Mutating a nanobody against the tryptophan synthase alpha chain

Our starting design is a 120-residue nanobody modelled against the tryptophan synthase alpha chain (trpA) of Haloarcula marismortui. Every structure and binding effect here is computed, not measured.

Target sequence: MGLERAFADEPAFVPYLAAGDPNYEASLEYVEALARGGADVIELGLPFSEPIAEGKTIQNAIVRSLEAGMTPDRFFQFVEDLDVDVPLVCMTYYNLIYQYGEGDSESRSDSENASGETASQGPRPFVEKAAAVGIEGLVVPDLPGEEAGPLRTACDEFDLDLVFIVAPTTKGDRLERMLEQVSGYVYVQARLGVTGAREDVDDATEDSLARLSDWDVPKAVGFGIKTGAHAERIVSAGADGIIVGSALVDIVAEGHENGDSTDAVADRLEAKARELKEGALRGAAERPQPERT

Starting nanobody: EVQLVESGGGLVQAGGSLRLSCAASGSTFSDNAVGWYRQAPGKQRVVVAVITSGGSTKYSNSVKGRFTISRDNAKNTVYLQMNSLKPEDTAVYYCARTYYGDYFPLFDHWGQGTQVTVSS

In silico complex, binder last:
Amino acid sequence: MGLERAFADEPAFVPYLAAGDPNYEASLEYVEALARGGADVIELGLPFSEPIAEGKTIQNAIVRSLEAGMTPDRFFQFVEDLDVDVPLVCMTYYNLIYQYGEGDSESRSDSENASGETASQGPRPFVEKAAAVGIEGLVVPDLPGEEAGPLRTACDEFDLDLVFIVAPTTKGDRLERMLEQVSGYVYVQARLGVTGAREDVDDATEDSLARLSDWDVPKAVGFGIKTGAHAERIVSAGADGIIVGSALVDIVAEGHENGDSTDAVADRLEAKARELKEGALRGAAERPQPERT
Amino acid sequence: EVQLVESGGGLVQAGGSLRLSCAASGSTFSDNAVGWYRQAPGKQRVVVAVITSGGSTKYSNSVKGRFTISRDNAKNTVYLQMNSLKPEDTAVYYCARTYYGDYFPLFDHWGQGTQVTVSS
């Protein structure tokens, strides 16, 4: 029953932060503040040093974390050092996952027997370690559904959920293959682009949720959620949960730029988390009650 | 449906140059980041270069100074100029279109790939 349990009784609030932003110790307190504020699942970004087309807010967060020393091994230690009771999900990119398992192979011949070397070189070592430290799911934005088989297999072996992202352009056979691979929940991005072409969140959310209505996986909606009122409207429109990233990362960034204390930033994160969770709960109370999902 | 088509690959001697193109149909690139990726035989796909919707570029260390990514939004096309090619650049090259998600790029489409082979 994995991550689906977080969506079972009430709408889930799923915050994201880049792990280690602005440094290891502050980041632990910020993630714990989100849990106190009502997070049901926390997504932790594992910074990746290769070029990625992230927005400026997220790029700056990743740079702060990497410059403060975050690595995959420090990330796993970070997860072990967290004092939270909610499920943790790792968000990162497929090449990082795959290369984690290939760190040992730089000194070995590639001519060894395929059965032993093939099993040790894929995503399995990363997934095994993630499970061992208590990660319950993965989000891998750059992995197409048709290429997800090896990661899906490793996740099944170690009981991790594999969360996929659905956008308005995700259609046809690609959507079907992606939804056949997904577990835990699906991240629904109802809007496209980061430049000024935004429409009413409720209308776009309803359209996106209708496309997915034949699939029984929880639908968590993300993109552009900044207030309890946004959360309320999205859940009122039928979402099973909300996912919030950049609004929280902005709080961390602003606190860092202003030289604010860790406690002050943590308090703001907790307050924002509470606002968002309470908005989601209001949205659920506004829905017609024909059946439970 | 959106389609991405890579072209311009081929066989070239070390030290030579190639220009790859990625053309989109069914949608425009103007609001998107686009990346070039490559996959050598038996290896995982790795990033080569990224260009944002605003025109900012980033490169992997292995190609910095040799490769240039550019975009022509009027032609709905992204290019990868590859100079000073090395045998290590041999791979299938893919383009990928991304939207900005809230805290990650949304990879919604990949091209079919174009082969680049650099002979020593």
């Amino acid at each position: 029953m994995g991550l689906e349990r977080a969506f079972a009784d009430e709408p889930a609030f799923v915050p994201y932060l880049a792990a280690g932003d602005p440094n290891y110790e502050a980041s632990l307190e910020y993630v714990e503040a989100l849990a106190r504020g009502g997070a049901d699942v926390i997504e932790l970004g594992l910074p990746f040093s290769e070029p990625i087309a992230e927005g400026k807010t997220i790029q700056n967060a990743i740079v702060r974390s990497l410059e403060a020393g975050m690595t995959p091994d420090r990330f796993f230690q970070f997860v072990e050092d967290l004092d939270v009771d909610v499920p943790l999900v790792c968000m990162t990119y497929y090449n990082l996952i795959y290369q984690y398992g290939e760190g040992d192979s730089e000194s070995r011949s590639d001519s060894e027997n395929a059965s032993g070397e093939t099993a040790s070189q894929g995503p399995r070592p990363f997934v095994e370690k993630a499970a061992a430290v208590g990660i319950e799911g993965l989000v891998v934005p750059d992995l197409p559904g048709e290429e997800a088989g090896p990661l899906r297999t490793a996740c099944d072996e170690f009981d991790l959920d594999l969360v996929f992202i659905v956008a308005p352009t995700t259609k046809g056979d690609r959507l079907e293959r992606m939804l056949e691979q997904v577990s835990g929940y699906v991240y629904v991005q109802a809007r496209l682009g980061v430049t000024g072409a935004r429409e009413d969140v409720d209308d776009a959310t309803e359209d996106s949720l209708a496309r997915l209505s034949d699939w029984d996986v929880p639908k968590a909606v993300g993109f552009g959620i900044k207030t309890g009122a946004h959360a309320e409207r999205i859940v009122s429109a039928g979402a099973d949960g909300i996912i919030v990233g950049s609004a929280l990362v902005d709080i961390v960034a602003e606190g860092h730029e202003n030289g604010d204390s860790t406690d002050a930033v943590a308090d703001r994160l907790e307050a924002k988390a509470r606002e968002l969770k309470e908005g989601a709960l209001r949205g659920a109370a506004e829905r017609p009650q024909p059946e439970r999902t | 449906e959106v389609q991405l088509v890579e072209s311009g690959g081929g066989l070239v001697q070390a030290g030579g140059s190639l220009r790859l193109s990625c053309a989109a149909s069914g949608s425009t690139f103007s609001d998107n980041a686009v990346g070039w990726y490559r996959q050598a035989p038996g290896k995982q796909r790795v990033v080569v270069a990224v260009i944002t919707s605003g025109g900012s570029t980033k490169y992997s260390n292995s190609v910095k100074g040799r490769f240039t990514i550019s975009r022509d939004n009027a032609k709905n096309t992204v290019y990868l100029q590859m100079n000073s090619l090395k045998p290590e650049d041999t791979a299938v090259y893919y383009c990928a279109r991304t939207y900005y998600g809230d805290y990650f790029p949304l990879f919604d489409h990949w091209g079919q790939g174009t082969q680049v082979t650099v002979s020593s």

Numbering runs sequentially along each chain rather than by an antibody scheme. The binder's CDR3 loop makes most of the contacts. Its Tyr103 and Phe104 lie against target strand residues including Met91 and Tyr187, while its Asp102 hydrogen-bonds to target Gly245 and Ser246. CDR2 meets the target loop around Pro51, and framework Arg45 forms a salt bridge with target Glu147. This design is the current lead until a step improves on it.

Q: Do Ser27Phe, Asn32Tyr and Pro105Thr together help or harm binding?

A: Neither, really, by prediction, so the starting design stays. Binder Pro105 rests against target Ile52, Ala53 and Tyr93. Threonine brings a hydroxyl and a backbone NH, and hydrogen-bonds to target Ala53, Glu54 and Tyr93. In CDR1, Phe27 makes no lasting contact and Tyr32 only grazes target Leu192. Extra hydrogen bonds need not add up to a gain.

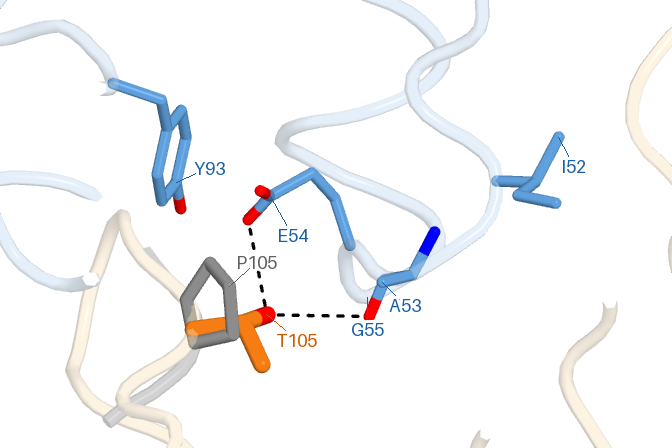
Pro105Thr beside target Ala53, Glu54 and Tyr93, with the old side chain gray, the new one orange and target residues blue. Here and below, any dashes link polar atoms that lie close in one sampled model; the text follows the consensus of the predictions, so the two can differ.

Q: Suppose we introduce Ala33Arg and Val50Ser. What happens to binding?

A: It is predicted to weaken, and we keep neither. Binder Val50 sits against target Pro51 and Ala53, whereas serine only brushes that proline. Binder Arg33, for all its length, merely skims the same loop. Lost nonpolar packing is a plausible cause, though either mutation could be responsible.

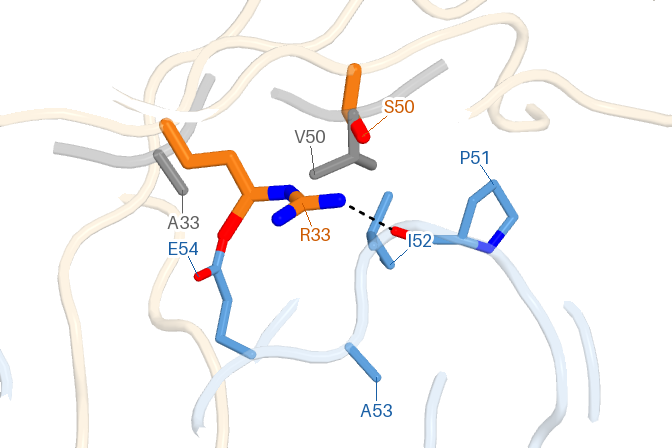
Ala33Arg and Val50Ser near target Pro51, Ile52 and Ala53.

Q: Is the binder improved by Ser27Phe, Pro105Thr and Leu106His?

A: It appears not; predicted binding hardly changes, and the current lead stands. Binder Thr105 makes the same hydrogen bonds as before. Binder Leu106 touches target Ile165, Ala167 and Gln189; histidine gives up the alanine and bonds to the backbone of target Pro141, exchanging some packing for a polar contact.

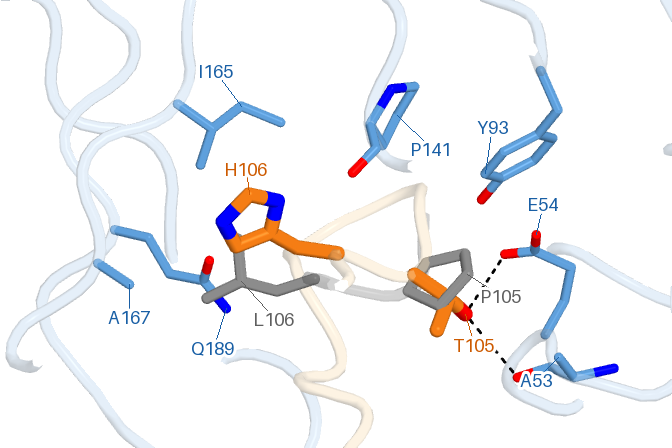
Pro105Thr and Leu106His with target Glu54, Tyr93, Pro141 and Ile165.

Q: If we adopt Pro105Thr alone, is it worth keeping?

A: No, computed binding declines with it. The threonine hydrogen-bonds to target Ala53 and Tyr93, but misses target Glu54 and loses the proline's packing. Those bonds may be too little to repay the loss of a rigid, snugly seated ring.

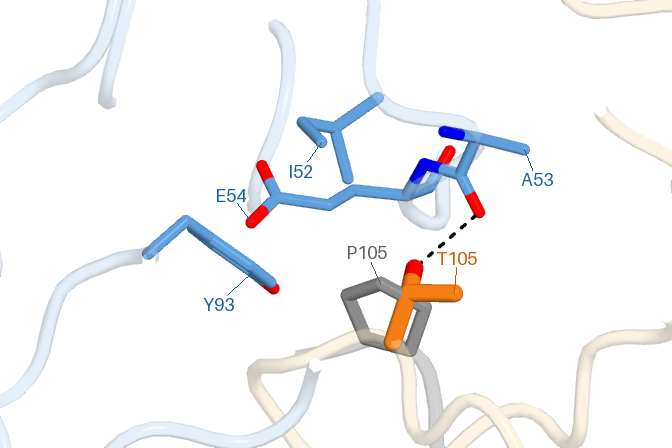
Pro105Thr with target Ile52, Ala53, Glu54 and Tyr93.

Q: Does pairing Ser27Phe with Pro105Thr raise binding?

A: It does in the model, and this becomes the current lead. Binder Thr105 now lies against target Ala53 and bonds to target Glu54 through both side chain and backbone, while framework Val46 gains contact with target Asn95. Only Phe27 separates this design from the previous one, yet it has no steady hold on the target, so its effect is presumably indirect. Notice also that adding Asn32Tyr or Leu106His to this pair, as in the earlier steps, erases the predicted gain.

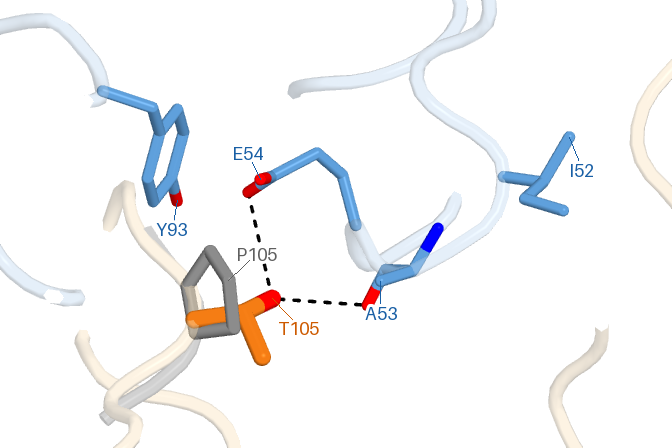
Pro105Thr beside target Ile52, Ala53, Glu54 and Tyr93.

Q: What is your verdict on Lys58Tyr, Tyr99Gly and Gly101Thr: tighter, looser or the same?

A: Far looser, by prediction, and all are dropped. In the current lead, Lys58 touches target Ile52 and hydrogen-bonds to target Gln59. Binder Tyr99 engages target Thr169 and Leu192, and binder Gly101 grazes target Gln189. The mutant cannot be placed reliably, so its contacts are unknown. Removing those side chains, or changing where CDR3 has a flexible glycine, could each be costly.

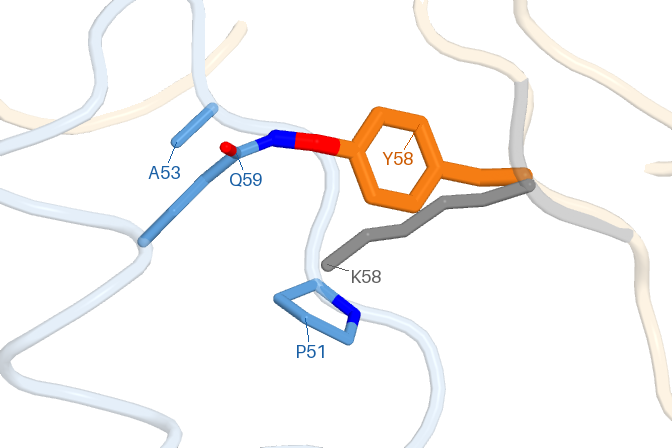
Lys58Tyr near target Pro51, Ala53 and Gln59, with the old binder overlaid on the new pose.

Q: Plainly, do Ala33His, Ser56Asp, Phe107Tyr and His109Tyr help or harm?

A: They help predicted binding, and all four enter the current lead. Binder Tyr109 lies against target Arg174, which histidine hardly reaches; an aromatic face often suits arginine's flat, charged end. Binder Tyr107 keeps phenylalanine's contacts with target Tyr93 and Asp142 but loses a backbone hydrogen bond to target Pro141. Binder His33 and Asp56 make no lasting contact. This step cannot apportion the credit.

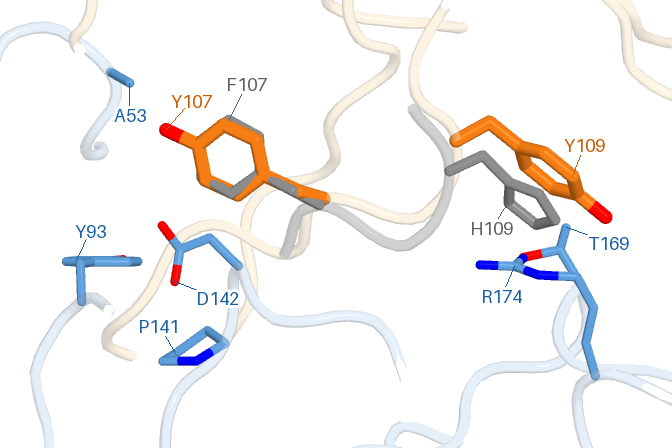
Phe107Tyr and His109Tyr with target Tyr93, Asp142 and Arg174.

Q: Suppose Phe27Ser and Val34Met go in. What becomes of binding?

A: Little change is predicted, and neither is kept. Neither CDR1 position holds the target before or after, though CDR3 contacts shift a little. Whatever Phe27 supplies earlier seems dispensable in this setting.

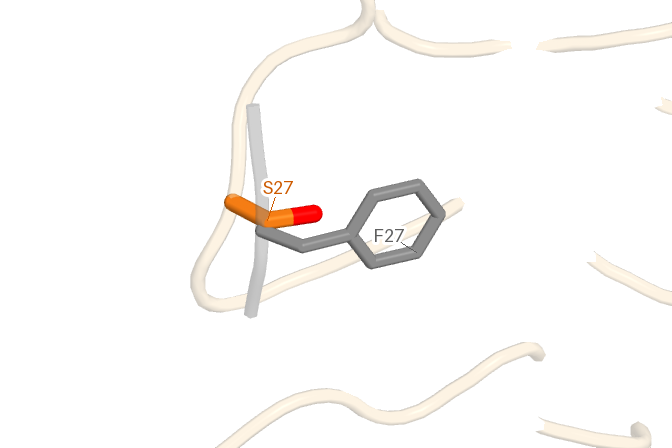
Phe27Ser, with no target residue near enough to draw.

Q: Is the binder improved by Tyr103Gln?

A: Apparently not; modelled binding is about level, and tyrosine stays. Glutamine loses contact with target Ile58, Ile243 and Gly245. It still touches target Tyr16, Met91 and Tyr187, keeps the hydrogen bond to target Glu43, and adds one to target Tyr187. In a pocket lined with both polar and nonpolar groups, that bond may offset the lost packing.

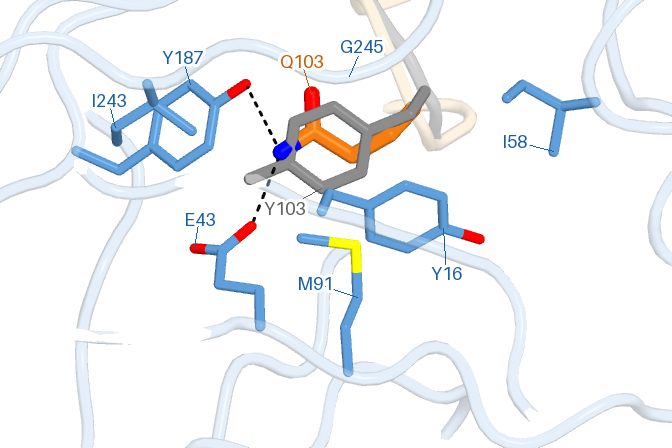
Tyr103Gln among target Tyr16, Glu43, Met91 and Tyr187.

Q: If we adopt Val34Met and Tyr107Phe, are they worth keeping?

A: No, predicted binding declines. Binder Phe107 still meets target Tyr93 and Asp142 and even regains the backbone bond to target Pro141, while binder Met34 makes no steady contact. Binder Tyr99 also shifts from target Leu192 to Thr169 and Arg191. The hydroxyl at binder position 107 may matter, but it is not tested alone, and the contacts offer no clear explanation.

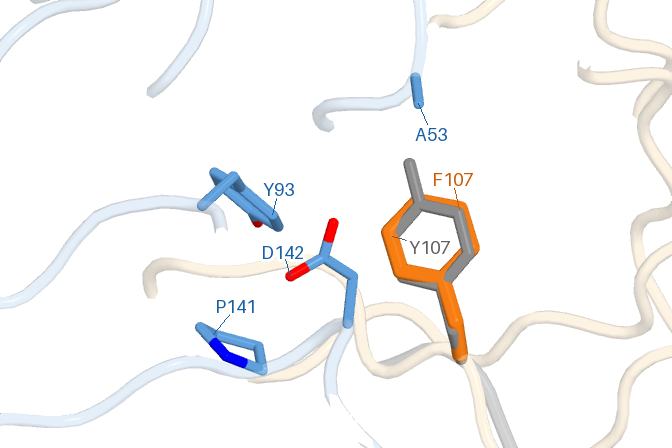
Tyr107Phe beside target Tyr93, Pro141 and Asp142.

Q: Would you say Asn32Ala, Val34Met and Leu106Ile raise binding?

A: They don't; computed binding is flat, and the current lead stays. Binder residue 106 moves from target Ile165 to Gln189, and neither mutated CDR1 residue engages the target. New contacts with target Val194 and Thr195 appear elsewhere, while binder Tyr109 leaves target Arg174, perhaps an even trade.

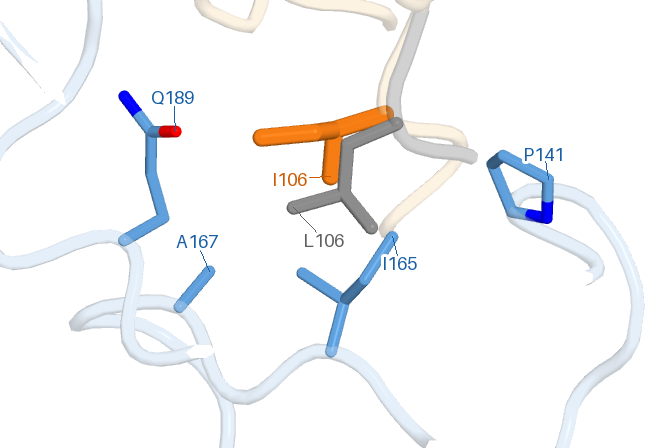
Leu106Ile with target Ile165, Ala167 and Gln189.

Q: Your verdict on Phe27Leu and Tyr109His: tighter, looser or the same?

A: Tighter, as modelled, and both join the current lead. The restored binder His109 gives up tyrosine's contact with target Arg174, so that packing seems inessential. Binder Leu27, like phenylalanine, has no steady contact. Binder Asp108 settles against target Thr169, and binder Leu106 exchanges target Ile165 for Ala167, but these small shifts do not clearly explain the gain.

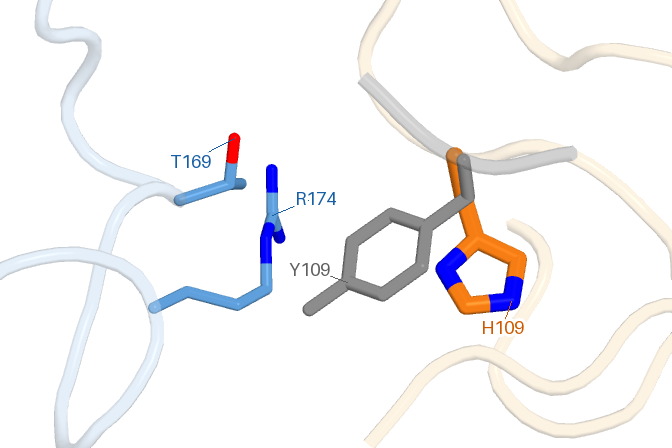
Tyr109His near target Thr169 and Arg174.

Q: On this new background, do Asn32Ala, Val34Met and Leu106Ile help or harm?

A: Neither, really, in the prediction, so they are set aside. Binder Ile106 touches target Gln189 and Leu192 in place of Ala167, and both CDR1 positions again lack lasting contacts. The site seems to accept either branched, nonpolar side chain.

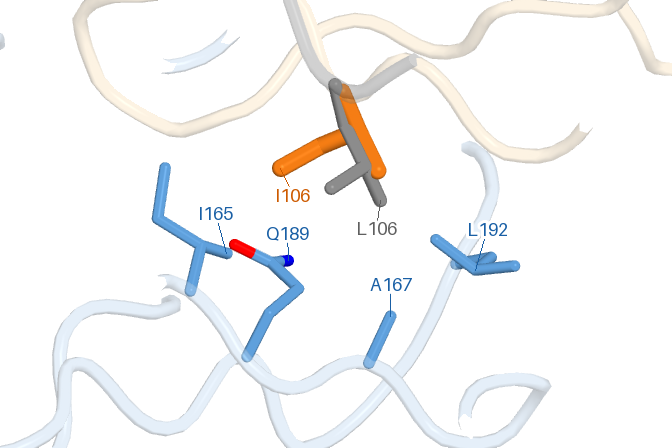
Leu106Ile with target Ala167, Gln189 and Leu192.

Q: Suppose we make Tyr107Ala. What happens to binding?

A: It is expected to weaken, so tyrosine stays. The ring lies against target Tyr93 and Asp142, whereas alanine only brushes target Pro141. Next door, binder Asp108 loses its packing against target Thr169 and its backbone bond to target Arg174. The ring probably both fills space and steadies this stretch of CDR3.

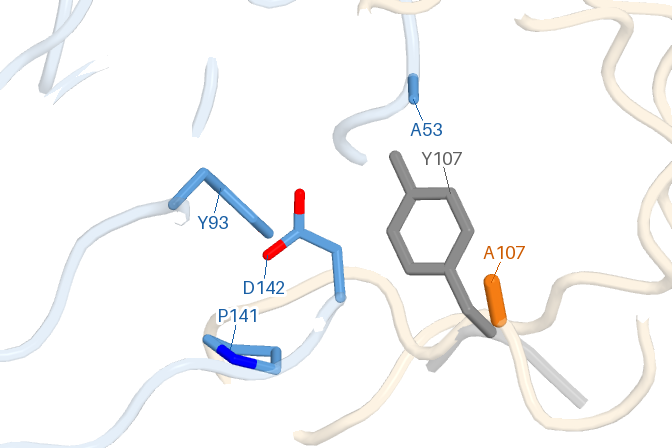
Tyr107Ala beside target Tyr93, Pro141 and Asp142.

The best design overall carries Ser27Leu, Ala33His, Ser56Asp, Pro105Thr and Phe107Tyr. It is predicted to bind far better than the start, with a confidently modelled interface.

Final sequence: EVQLVESGGGLVQAGGSLRLSCAASGLTFSDNHVGWYRQAPGKQRVVVAVITSGGDTKYSNSVKGRFTISRDNAKNTVYLQMNSLKPEDTAVYYCARTYYGDYFTLYDHWGQGTQVTVSS

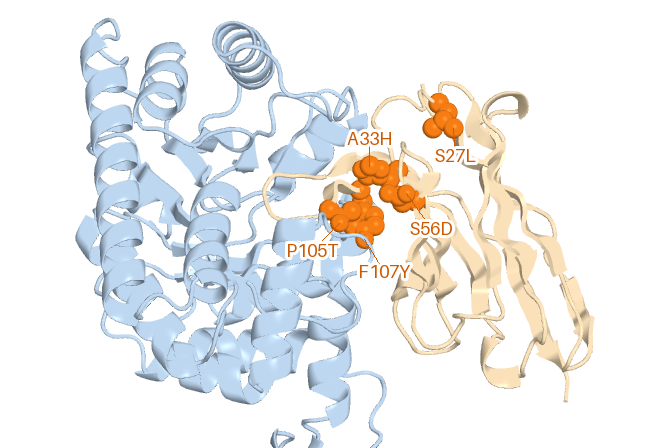
The final complex, with the target pale blue, the binder pale orange and side chains that differ from the start as orange spheres.

So what does this target want? The predictions favor a CDR3 that mixes large rings with well-placed polar groups. Binder Asp102 bonds to target Gly245 and Ser246, binder Phe104 covers target Pro141, Ile165 and Tyr187, and binder Asp108 holds target Thr169 and Arg174, although none of these is tested by mutation. Binder position 103 accepts tyrosine or glutamine, both bonding to target Glu43. The binder's position 106 takes leucine or isoleucine, and its 107 does best with tyrosine. Binder Thr105 is favored only in company, in designs where it also reaches target Glu54.

Outside CDR3, the favored binders retain nonpolar Val50 and long Lys58 against target Ile52, and positive Arg45 beside target Glu147. The predictions argue against shrinking binder Tyr107, against Pro105Thr alone, against Ala33Arg with Val50Ser, and most strongly against combining Lys58Tyr, Tyr99Gly and Gly101Thr. They also favor judging mutations in context, since a binder position such as 27 can change the outcome without holding the target at all.